Fitting a nanobody to a surface rich in arginine

Arginine and lysine pose a double problem for a binder. Their tips carry positive charge and need water or a polar partner, while their long stems offer nonpolar surface. The site in this study, a mostly helical face of a guanylate cyclase domain-containing protein from unclassified Elusimicrobiota, mixed several of them with hydrophobic and acidic residues.

The target sequence: MRKKTGGMTTKQFFGLVRGRNARNAAAVDARINKACGAELTVVSCDSSGFSRKTHEHGIIEFMDNMVKCHDALEKIVARHDGITLSDKADNLMLTFAEPLKAAACCIEMHRWLKRRNRSVPERKKYNICVGIHHGPLLRFADDAYGPAVNVAFKLGEDVAGKDDLMITGQVNEIIKKKFRTDYSRHVTIGGVTFDVYKVKYR

The starting nanobody (VHH): EVQLVESGGGLVQPGGSLTLSCAASGSIDGPYGMAWYRQAPGKKRELVAGIVFVGNAIYADSVKGRFTISRDNAKNSVYLQMNSLRAEDTAVYYCAVQGSLDEEPDHWGQGTLVTVSS

Here is the predicted structure of the unmutated complex.
Amino acid sequence: MRKKTGGMTTKQFFGLVRGRNARNAAAVDARINKACGAELTVVSCDSSGFSRKTHEHGIIEFMDNMVKCHDALEKIVARHDGITLSDKADNLMLTFAEPLKAAACCIEMHRWLKRRNRSVPERKKYNICVGIHHGPLLRFADDAYGPAVNVAFKLGEDVAGKDDLMITGQVNEIIKKKFRTDYSRHVTIGGVTFDVYKVKYR
Amino acid sequence: EVQLVESGGGLVQPGGSLTLSCAASGSIDGPYGMAWYRQAPGKKRELVAGIVFVGNAIYADSVKGRFTISRDNAKNSVYLQMNSLRAEDTAVYYCAVQGSLDEEPDHWGQGTLVTVSS
């Protein structure tokens, strides 16, 4: 019998939520927070040029190329003690216990892609746009929801350009001792303003 | 440019131990992986152990449980503790720096000879 020590599944979570009412709300919320509440570093990796390349070359060919790259990146993720929570379409969602491992991992992923790209034709080149935030979330066996996820995704989807590694001030305060970072700008997500930094790497 | 200087090689009896050291100097943008490779006469150079900047080590199957890689990022140095040495461990050992442990190294040291013999 296999013992599971992680959080509940999303199916179990939605079951609890469907049964939540005014009488049991505090108990249900406490149970969910105890089982799934975490503070983690979340990484969003968006595929650079997804819309253009799928239009030019077809979605199946793009996905074939992307999946092979993601398989290689997931080895790098595992080596840094990261977890790949989601690998869908044009996005990888990763979690790490701490920002230092996340930042080192993302730099290695960018470098691996840059080196790999030198040996393939232009249509096969693959690049990612990366955002990192650290904060509270609900973590499930198969997904994660919450503020930290929303912020990381905003950075990866809307702020980071091709080959960028964008981080929030919370992440910067931890990693700036080991990595070079430059202030970039501020962004507002859900009414909260975040300072955003770009991680410098070669 | 990056320079890698290995030390600690030598002659040792089977079952003995050695520690190899390697210091990297020059301009290195972190984070980077560091690794030890070895090449026996007539053989292809092979990965022995590698370690990422912050994270885990990997080992060739032939050395697991006997060798331990570690690193000191403040000194840009990597170490290989070699225990329970065997004749088949005889080789020139090379220190390497690489952006990913899944790639060829960007920089190599000159090598240090390890001889395991009675």
């Amino acid at each position: 019998m296999r013992k599971k020590t992680g959080g509940m599944t999303t199916k179990q979570f939605f079951g609890l939520v469907r049964g939540r009412n005014a009488r049991n709300a505090a108990a249900v919320d406490a149970r969910i927070n105890k089982a799934c509440g975490a503070e983690l570093t979340v990484v969003s990796c968006d595929s650079s040029g997804f819309s253009r390349k799928t239009h030019e070359h077809g979605i199946i060919e793009f996905m074939d190329n992307m999946v092979k790259c993601h398989d290689a990146l997931e080895k790098i993720v595992a080596r840094h003690d990261g977890i790949t929570l989601s690998d869908k379409a044009d996005n990888l969602m990763l979690t790490f216990a701490e920002p230092l491992k996340a930042a080192a991992c993302c730099i290695e992923m960018h470098r691996w892609l840059k080196r790999r790209n030198r040996s393939v034709p232009e249509r096969k080149k693959y690049n990612i746009c990366v955002g990192i935030h650290h904060g509270p979330l609900l973590r499930f066996a198969d997904d994660a929801y919450g503020p930290a996820v929303n912020v990381a995704f905003k950075l990866g989807e809307d702020v980071a350009g091709k080959d960028d590694l964008m981080i929030t001030g919370q992440v910067n305060e931890i990693i700036k001792k080991k990595f070079r970072t430059d202030y970039s700008r501020h962004v507002t997500i859900g009414g909260v303003t975040f300072d955003v930094y770009k991680v410098k790497y070669r | 440019e990056v320079q890698l200087v290995e030390s600690g090689g030598g002659l040792v009896q089977p079952g003995g131990s050695l520690t190899l050291s390697c210091a990297a100097s020059g301009s290195i943008d972190g984070p980077y992986g560091m690794a030890w490779y070895r090449q026996a006469p007539g053989k292809k150079r092979e990965l022995v152990a590698g370690i990422v900047f912050v994270g885990n080590a990997i080992y060739a199957d032939s050395v697991k449980g006997r060798f331990t890689i570690s690193r000191d990022n403040a000194k840009n140095s990597v170490y290989l503790q070699m225990n329970s040495l065997r004749a088949e461990d005889t080789a020139v050992y090379y220190c390497a720096v690489q952006g990913s442990l899944d790639e060829e190294p960007d920089h190599w040291g000159q090598g240090t000879l390890v001889t395991v013999s009675s």

Both the structures and the outcomes were computed predictions, with no laboratory measurement of affinity behind them. Residues are numbered sequentially along each chain, rather than by an antibody scheme.

In the starting model, the nanobody's CDR1 loop lay against the target's Arg111, Phe179 and Arg202, CDR2 reached Arg79 and Lys101, and CDR3 ran past Glu108, Trp112 and Arg115. Each mutant was made from, and compared with, the best design so far, called the parent.

With glutamate in place of Val54 in CDR2, the first mutant was inferior by the score. Valine had rested against the target's Lys101. An acid might have been expected to pair with that lysine, but the mutant could not be placed reliably on the target, suggesting that nonpolar contact suited this spot better.

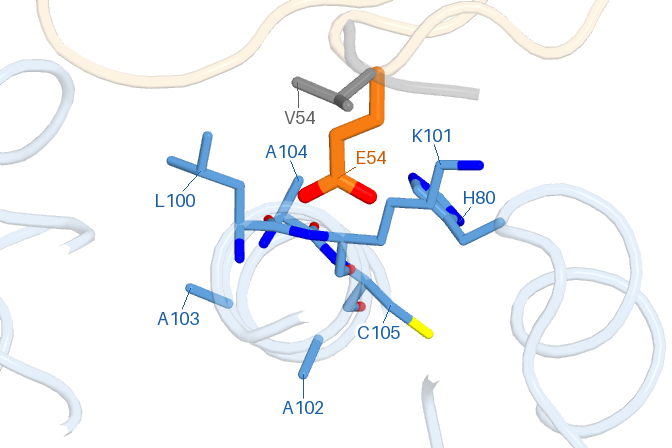
Glutamate (orange) in place of Val54 (gray), overlaid on the parent's pose, with target residues including Leu100 and Lys101 in blue. Each close-up shows one of several predicted models, with close polar atoms joined by dashes; the description keeps to bonds found in a majority of the models.

Threonine in place of Val52, also in CDR2, made the modelled interface deteriorate sharply. Valine had packed against Arg79 and His80 of the target, and no dependable arrangement emerged without it. Threonine has nearly the same shape but swaps a methyl for a hydroxyl, so the likely cost was burying a polar group without a partner.

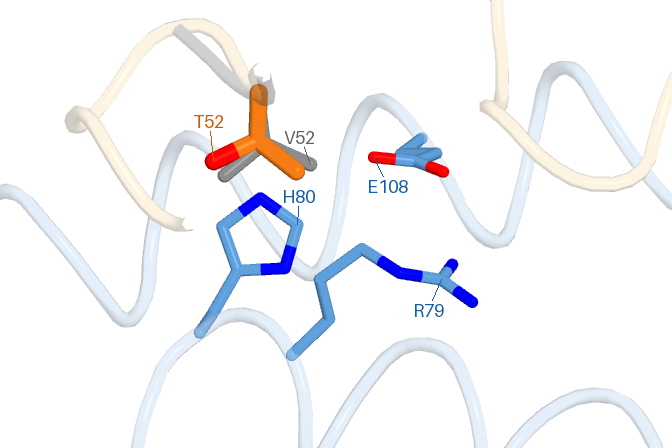
Threonine in place of Val52, overlaid on the parent's pose beside target Arg79, His80 and Glu108.

A mutant with tryptophan in place of Pro31 in CDR1 was far inferior by the score. Proline had nestled among the target's Ala104, Ile107 and Phe179, with its backbone hydrogen-bonded to Arg111. The mutant's position on the target was uncertain, perhaps because the indole was too large for that hydrophobic niche.

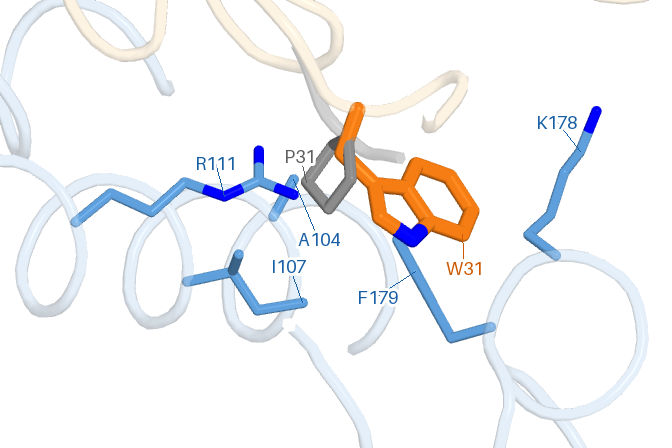
Tryptophan in place of Pro31, overlaid on the parent's pose among target Ala104, Ile107, Arg111 and Phe179.

Putting arginine in place of Gly55 in CDR2 caused a large deterioration in the modelled interface. Glycine had only grazed the target's Arg79, and the mutant had no convincing fit. Added bulk, positive charge near that arginine, or the loss of glycine's backbone freedom could each have been responsible.

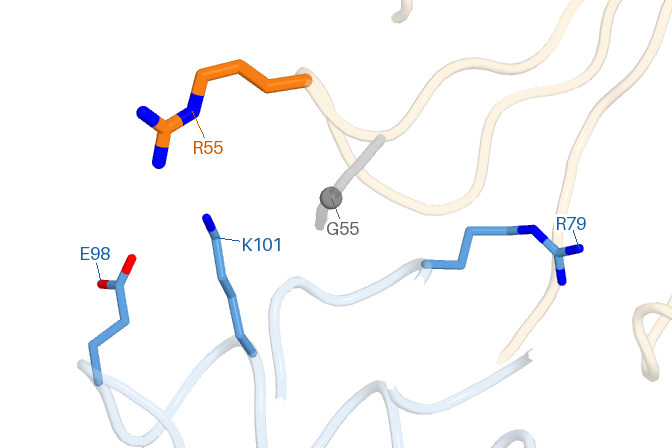
Arginine in place of Gly55, overlaid on the parent's pose near target Arg79, Glu98 and Lys101.

Leucine in place of Pro31 was also much inferior by the score. Proline's contacts with the target's Ala104, Ile107 and Phe179 gave way to a poorly defined complex. Since leucine is hydrophobic too, the position seemed to need something more specific, such as proline's compactness or its restraint on the backbone.

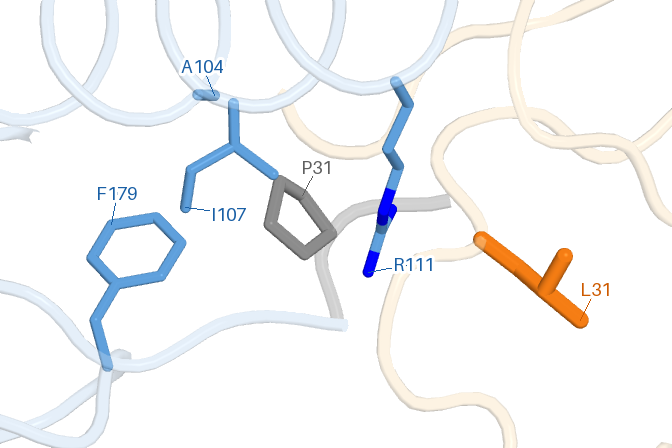
Leucine in place of Pro31, overlaid on the parent's pose among target Ala104, Ile107, Arg111 and Phe179.

With isoleucine in place of Phe53 in CDR2, the modelled interface deteriorated greatly. The phenyl ring had leaned on the target's Phe179, whereas the mutant found no trustworthy placement. A branched aliphatic side chain was apparently a poor substitute for a flat aromatic one.

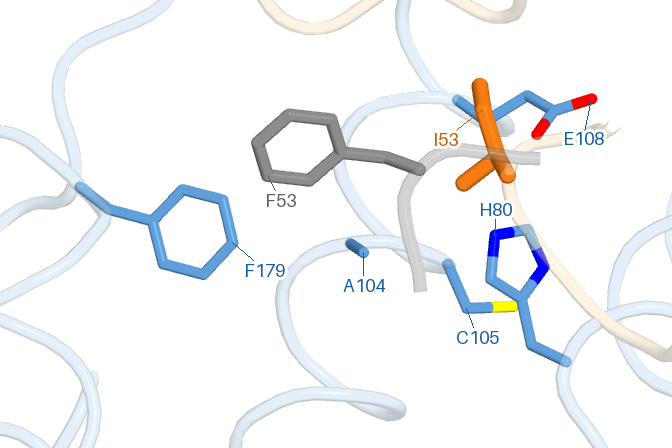
Isoleucine in place of Phe53, overlaid on the parent's pose near target His80, Ala104 and Phe179.

In CDR3, aspartate in place of Gly99 proved far inferior by the score. Glycine had made only glancing contact with the target's Glu108 and Arg111, and the mutant complex was too uncertain to interpret. There may have been little room for a side chain, particularly one sharing the negative charge of Glu108.

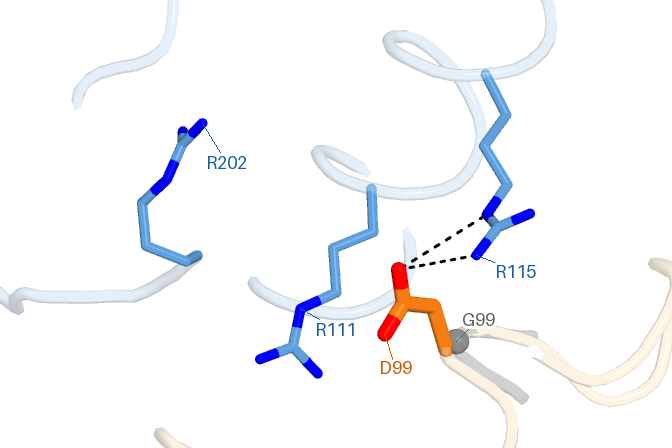
Aspartate in place of Gly99, with target Arg111, Arg115 and Arg202.

Tyrosine in place of Phe53 was superior by the score, and this mutant became the parent. Tyrosine packed against the target's Phe179 as phenylalanine had, consistent with a preference for an aromatic ring at this CDR2 position. It made no new hydrogen bond to the target, so its contacts did not explain the gain.

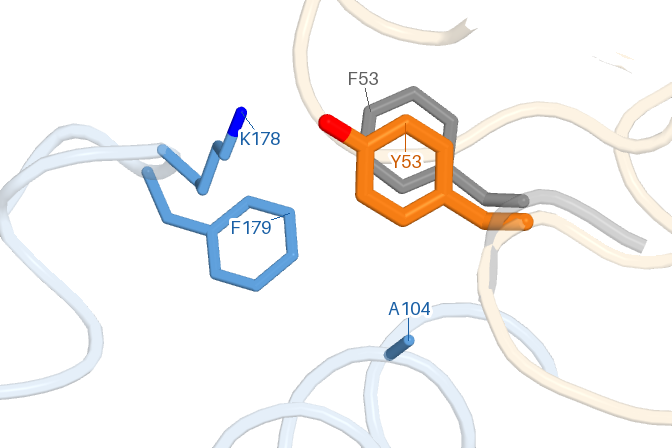
Tyrosine in place of Phe53, with target Ala104, Lys178 and Phe179.

Phenylalanine in place of Gly30 in CDR1 improved the modelled interface and was carried forward alongside Tyr53. In the parent, glycine had just brushed the target's Arg111. Phenylalanine made a backbone hydrogen bond to that arginine and lay against Lys178 and Phe179, where covering nonpolar surface probably helped. Elsewhere, the nanobody's Ile58 gained contact with the target's Arg79, while Tyr53 lost its contact with Phe179.

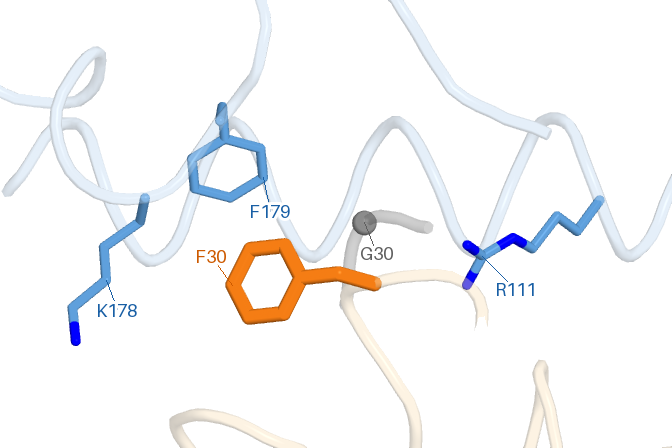
Phenylalanine in place of Gly30, with target Arg111, Lys178 and Phe179.

Next door, isoleucine in place of Pro31 made the modelled interface deteriorate severely. Proline had still occupied its niche and hydrogen-bonded through its backbone to the target's Arg111, but the mutant had no reliable position on the target. As with leucine, hydrophobicity did not seem to make up for losing the small, rigid ring.

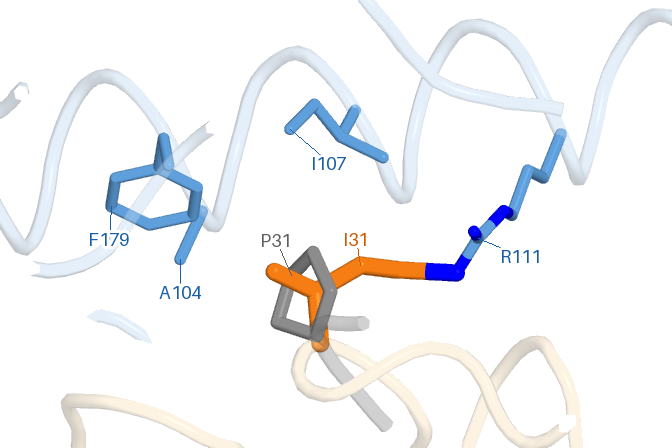
Isoleucine in place of Pro31, with target Ala104, Ile107, Arg111 and Phe179.

Serine in place of Asn56 in CDR2 was about level by the score, and the parent was retained. Serine preserved hydrogen bonds to the target's Arg79 backbone and to Asp81. It lost the one to the backbone of Ala78, and the nanobody's Leu101 also lost a backbone hydrogen bond to the target's Glu108. The lost bonds appeared to be dispensable here.

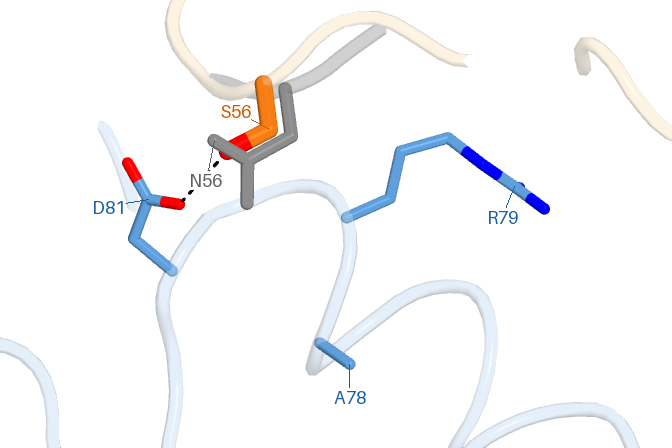
Serine in place of Asn56, with target Ala78, Arg79 and Asp81.

The mutant carrying arginine in place of Phe30 was greatly inferior by the score. The ring that had covered the target's Lys178 and Phe179 was gone, and no clear binding mode remained. Glycine had been tolerated at this position, so lost packing was probably only part of the cost, with repulsion from Arg111 and Lys178 a plausible addition.

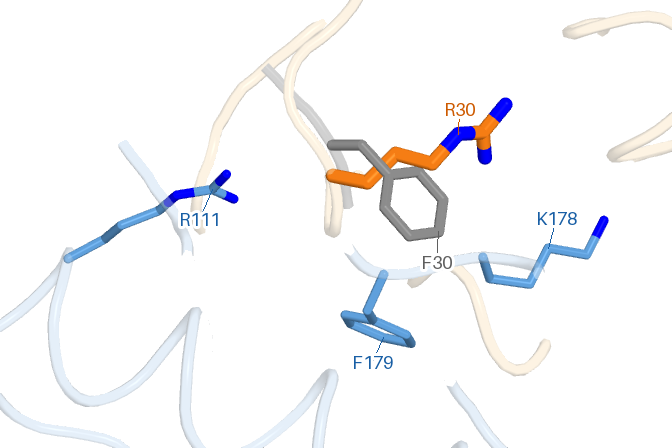
Arginine in place of Phe30, overlaid on the parent's pose beside target Arg111, Lys178 and Phe179.

Tyrosine in place of Asp102 in CDR3 brought a steep deterioration of the modelled interface. Aspartate had formed a salt bridge with the target's Arg79, although it also sat near the like-charged Glu108. The mutant could not be positioned with confidence, hinting that the bridge was worth more than any relief from repulsion.

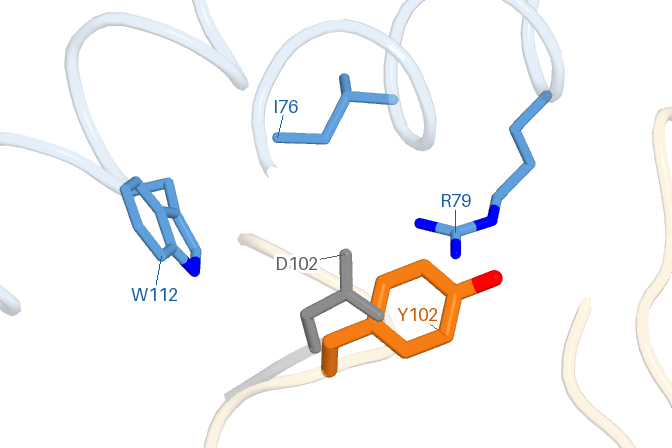
Tyrosine in place of Asp102, overlaid on the parent's pose near target Ile76, Arg79 and Trp112.

With tryptophan in place of Ile58 in CDR2, the design was far inferior by the score. Isoleucine had rested on the target's Arg79, while the mutant's placement was unresolved. Tryptophan can stack well on arginine, but several nanobody residues already surrounded this one and may have left too little space.

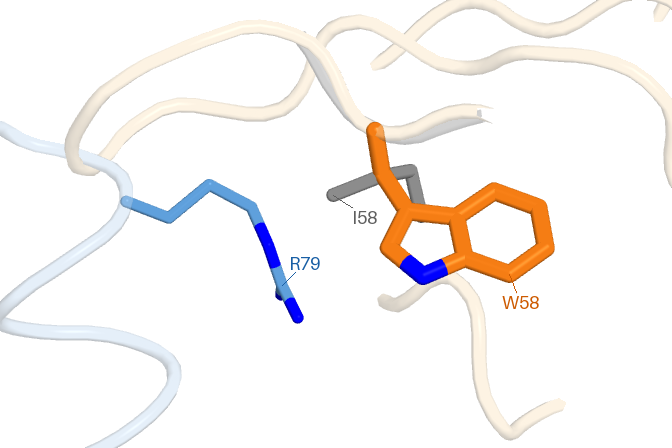
Tryptophan in place of Ile58, overlaid on the parent's pose beside target Arg79.

With aspartate in place of Glu103 in CDR3, the modelled interface improved greatly, giving a new parent. Glutamate had packed against the target's Trp112 and Arg115 and formed a salt bridge with the latter. Aspartate, one methylene shorter, kept only the packing on Arg115, so the contacts did not account for the gain. One possibility was that the shorter acid let the loop settle more comfortably while keeping negative charge near the arginine.

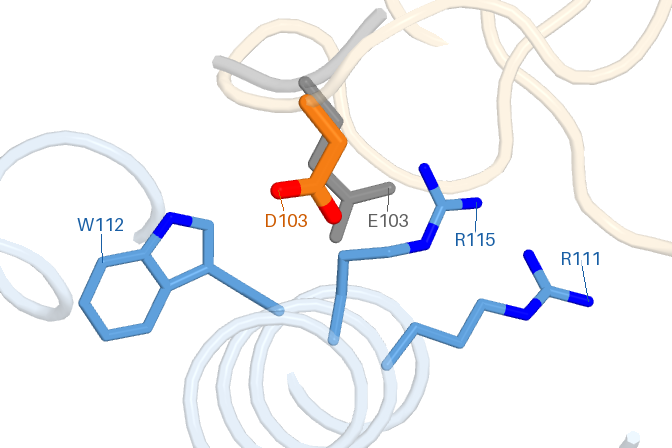
Aspartate in place of Glu103, with target Arg111, Trp112 and Arg115.

Tryptophan in place of Asp102 left the mutant much inferior by the score. It removed the acid that paired with the target's Arg79, and the predicted complex was unreliable. Tyrosine had fared similarly, though both mutations changed size along with charge, so the two effects could not be separated.

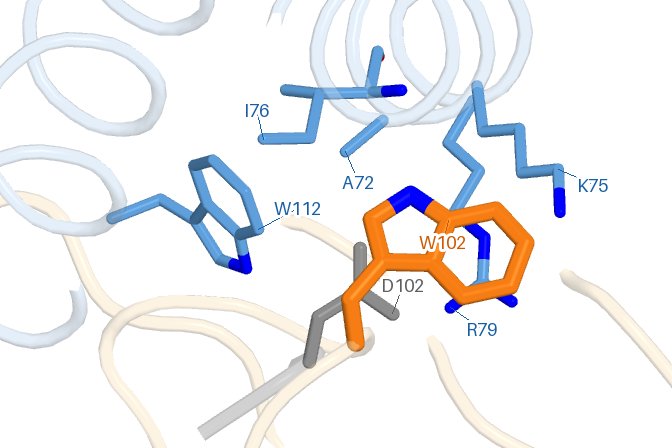
Tryptophan in place of Asp102, with target Lys75, Ile76, Arg79 and Trp112.

Back in CDR1, tyrosine in place of Pro31 made the modelled interface deteriorate drastically. No credible arrangement replaced proline's fit against the target's Ala104, Ile107 and Phe179. Like tryptophan, leucine and isoleucine, tyrosine both added bulk and freed the backbone, and either could have unsettled the loop.

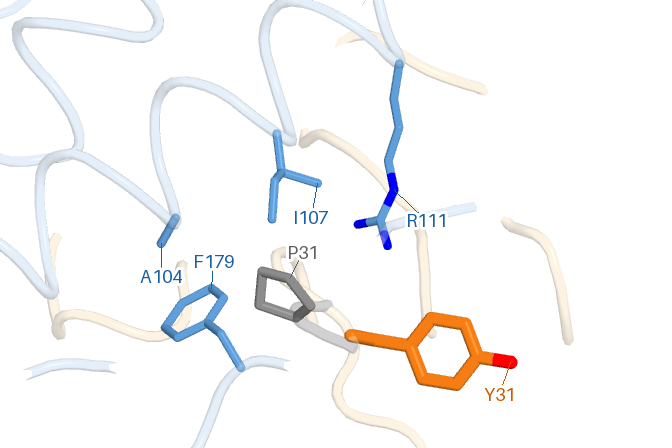
Tyrosine in place of Pro31, overlaid on the parent's pose among target Ala104, Ile107, Arg111 and Phe179.

Valine in place of Asp29 in CDR1 was inferior by the score. Valine still touched the target's Arg202, but it lacked aspartate's salt bridge to that residue and the backbone hydrogen bond to Arg111. The polar interactions therefore seemed to supply something that packing alone could not.

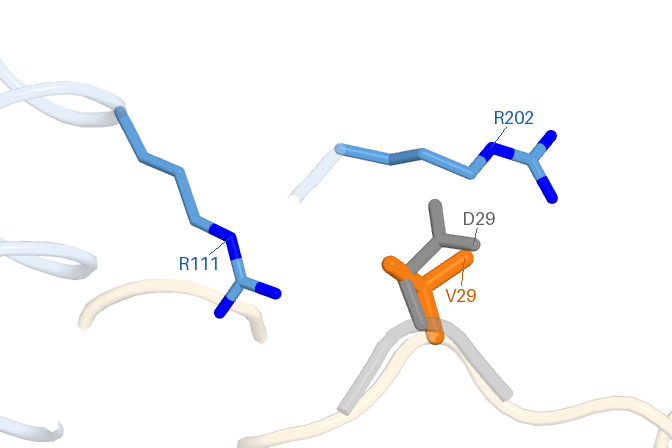
Valine in place of Asp29, with target Arg111 and Arg202.

The highest-ranked design of the series carried phenylalanine in place of Gly30, tyrosine in place of Phe53 and aspartate in place of Glu103. It was far superior to the starting nanobody by the score, and its interface was predicted with confidence.

Its sequence: EVQLVESGGGLVQPGGSLTLSCAASGSIDFPYGMAWYRQAPGKKRELVAGIVYVGNAIYADSVKGRFTISRDNAKNSVYLQMNSLRAEDTAVYYCAVQGSLDDEPDHWGQGTLVTVSS

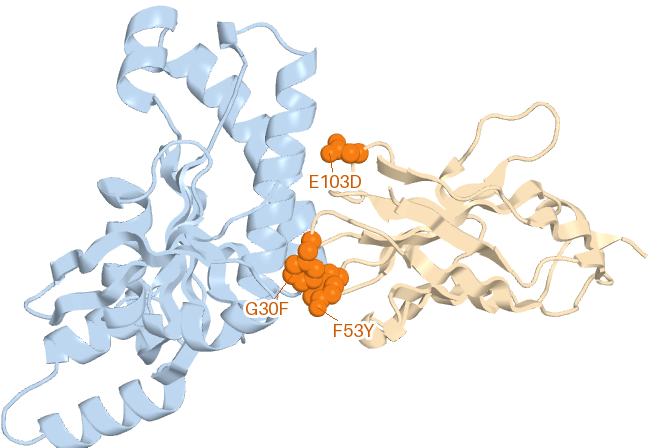
The whole final complex, with the target in pale blue, the nanobody in pale orange and the side chains that differ from the start as orange spheres.

Against this target, the predictions favored closely fitted nonpolar side chains in CDR1 and CDR2. The nanobody's Pro31 suited the patch formed by the target's Ala104, Ile107 and Phe179, and phenylalanine at position 30 extended the contact to Lys178. Position 53 did best with an aromatic ring, tyrosine ahead of phenylalanine. Modest aliphatic residues suited positions 52 and 58 beside the target's Arg79, and position 54 beside its Lys101, while either asparagine or serine served for hydrogen bonding at position 56.

The predictions also favored acids at particular places opposite the arginines: the nanobody's Asp29 at the target's Arg202, Asp102 at Arg79, and the short Asp103 beside Arg115. The nanobody's Asp106 formed a salt bridge with Arg115 as well, though it was never varied. Negative charge was not welcome everywhere, as positions 54 and 99 showed. The other changes to avoid, by these models, were arginine at 30 or 55, a hydroxyl at 52, large aromatics at 58 or 102, and bulkier replacements for Pro31.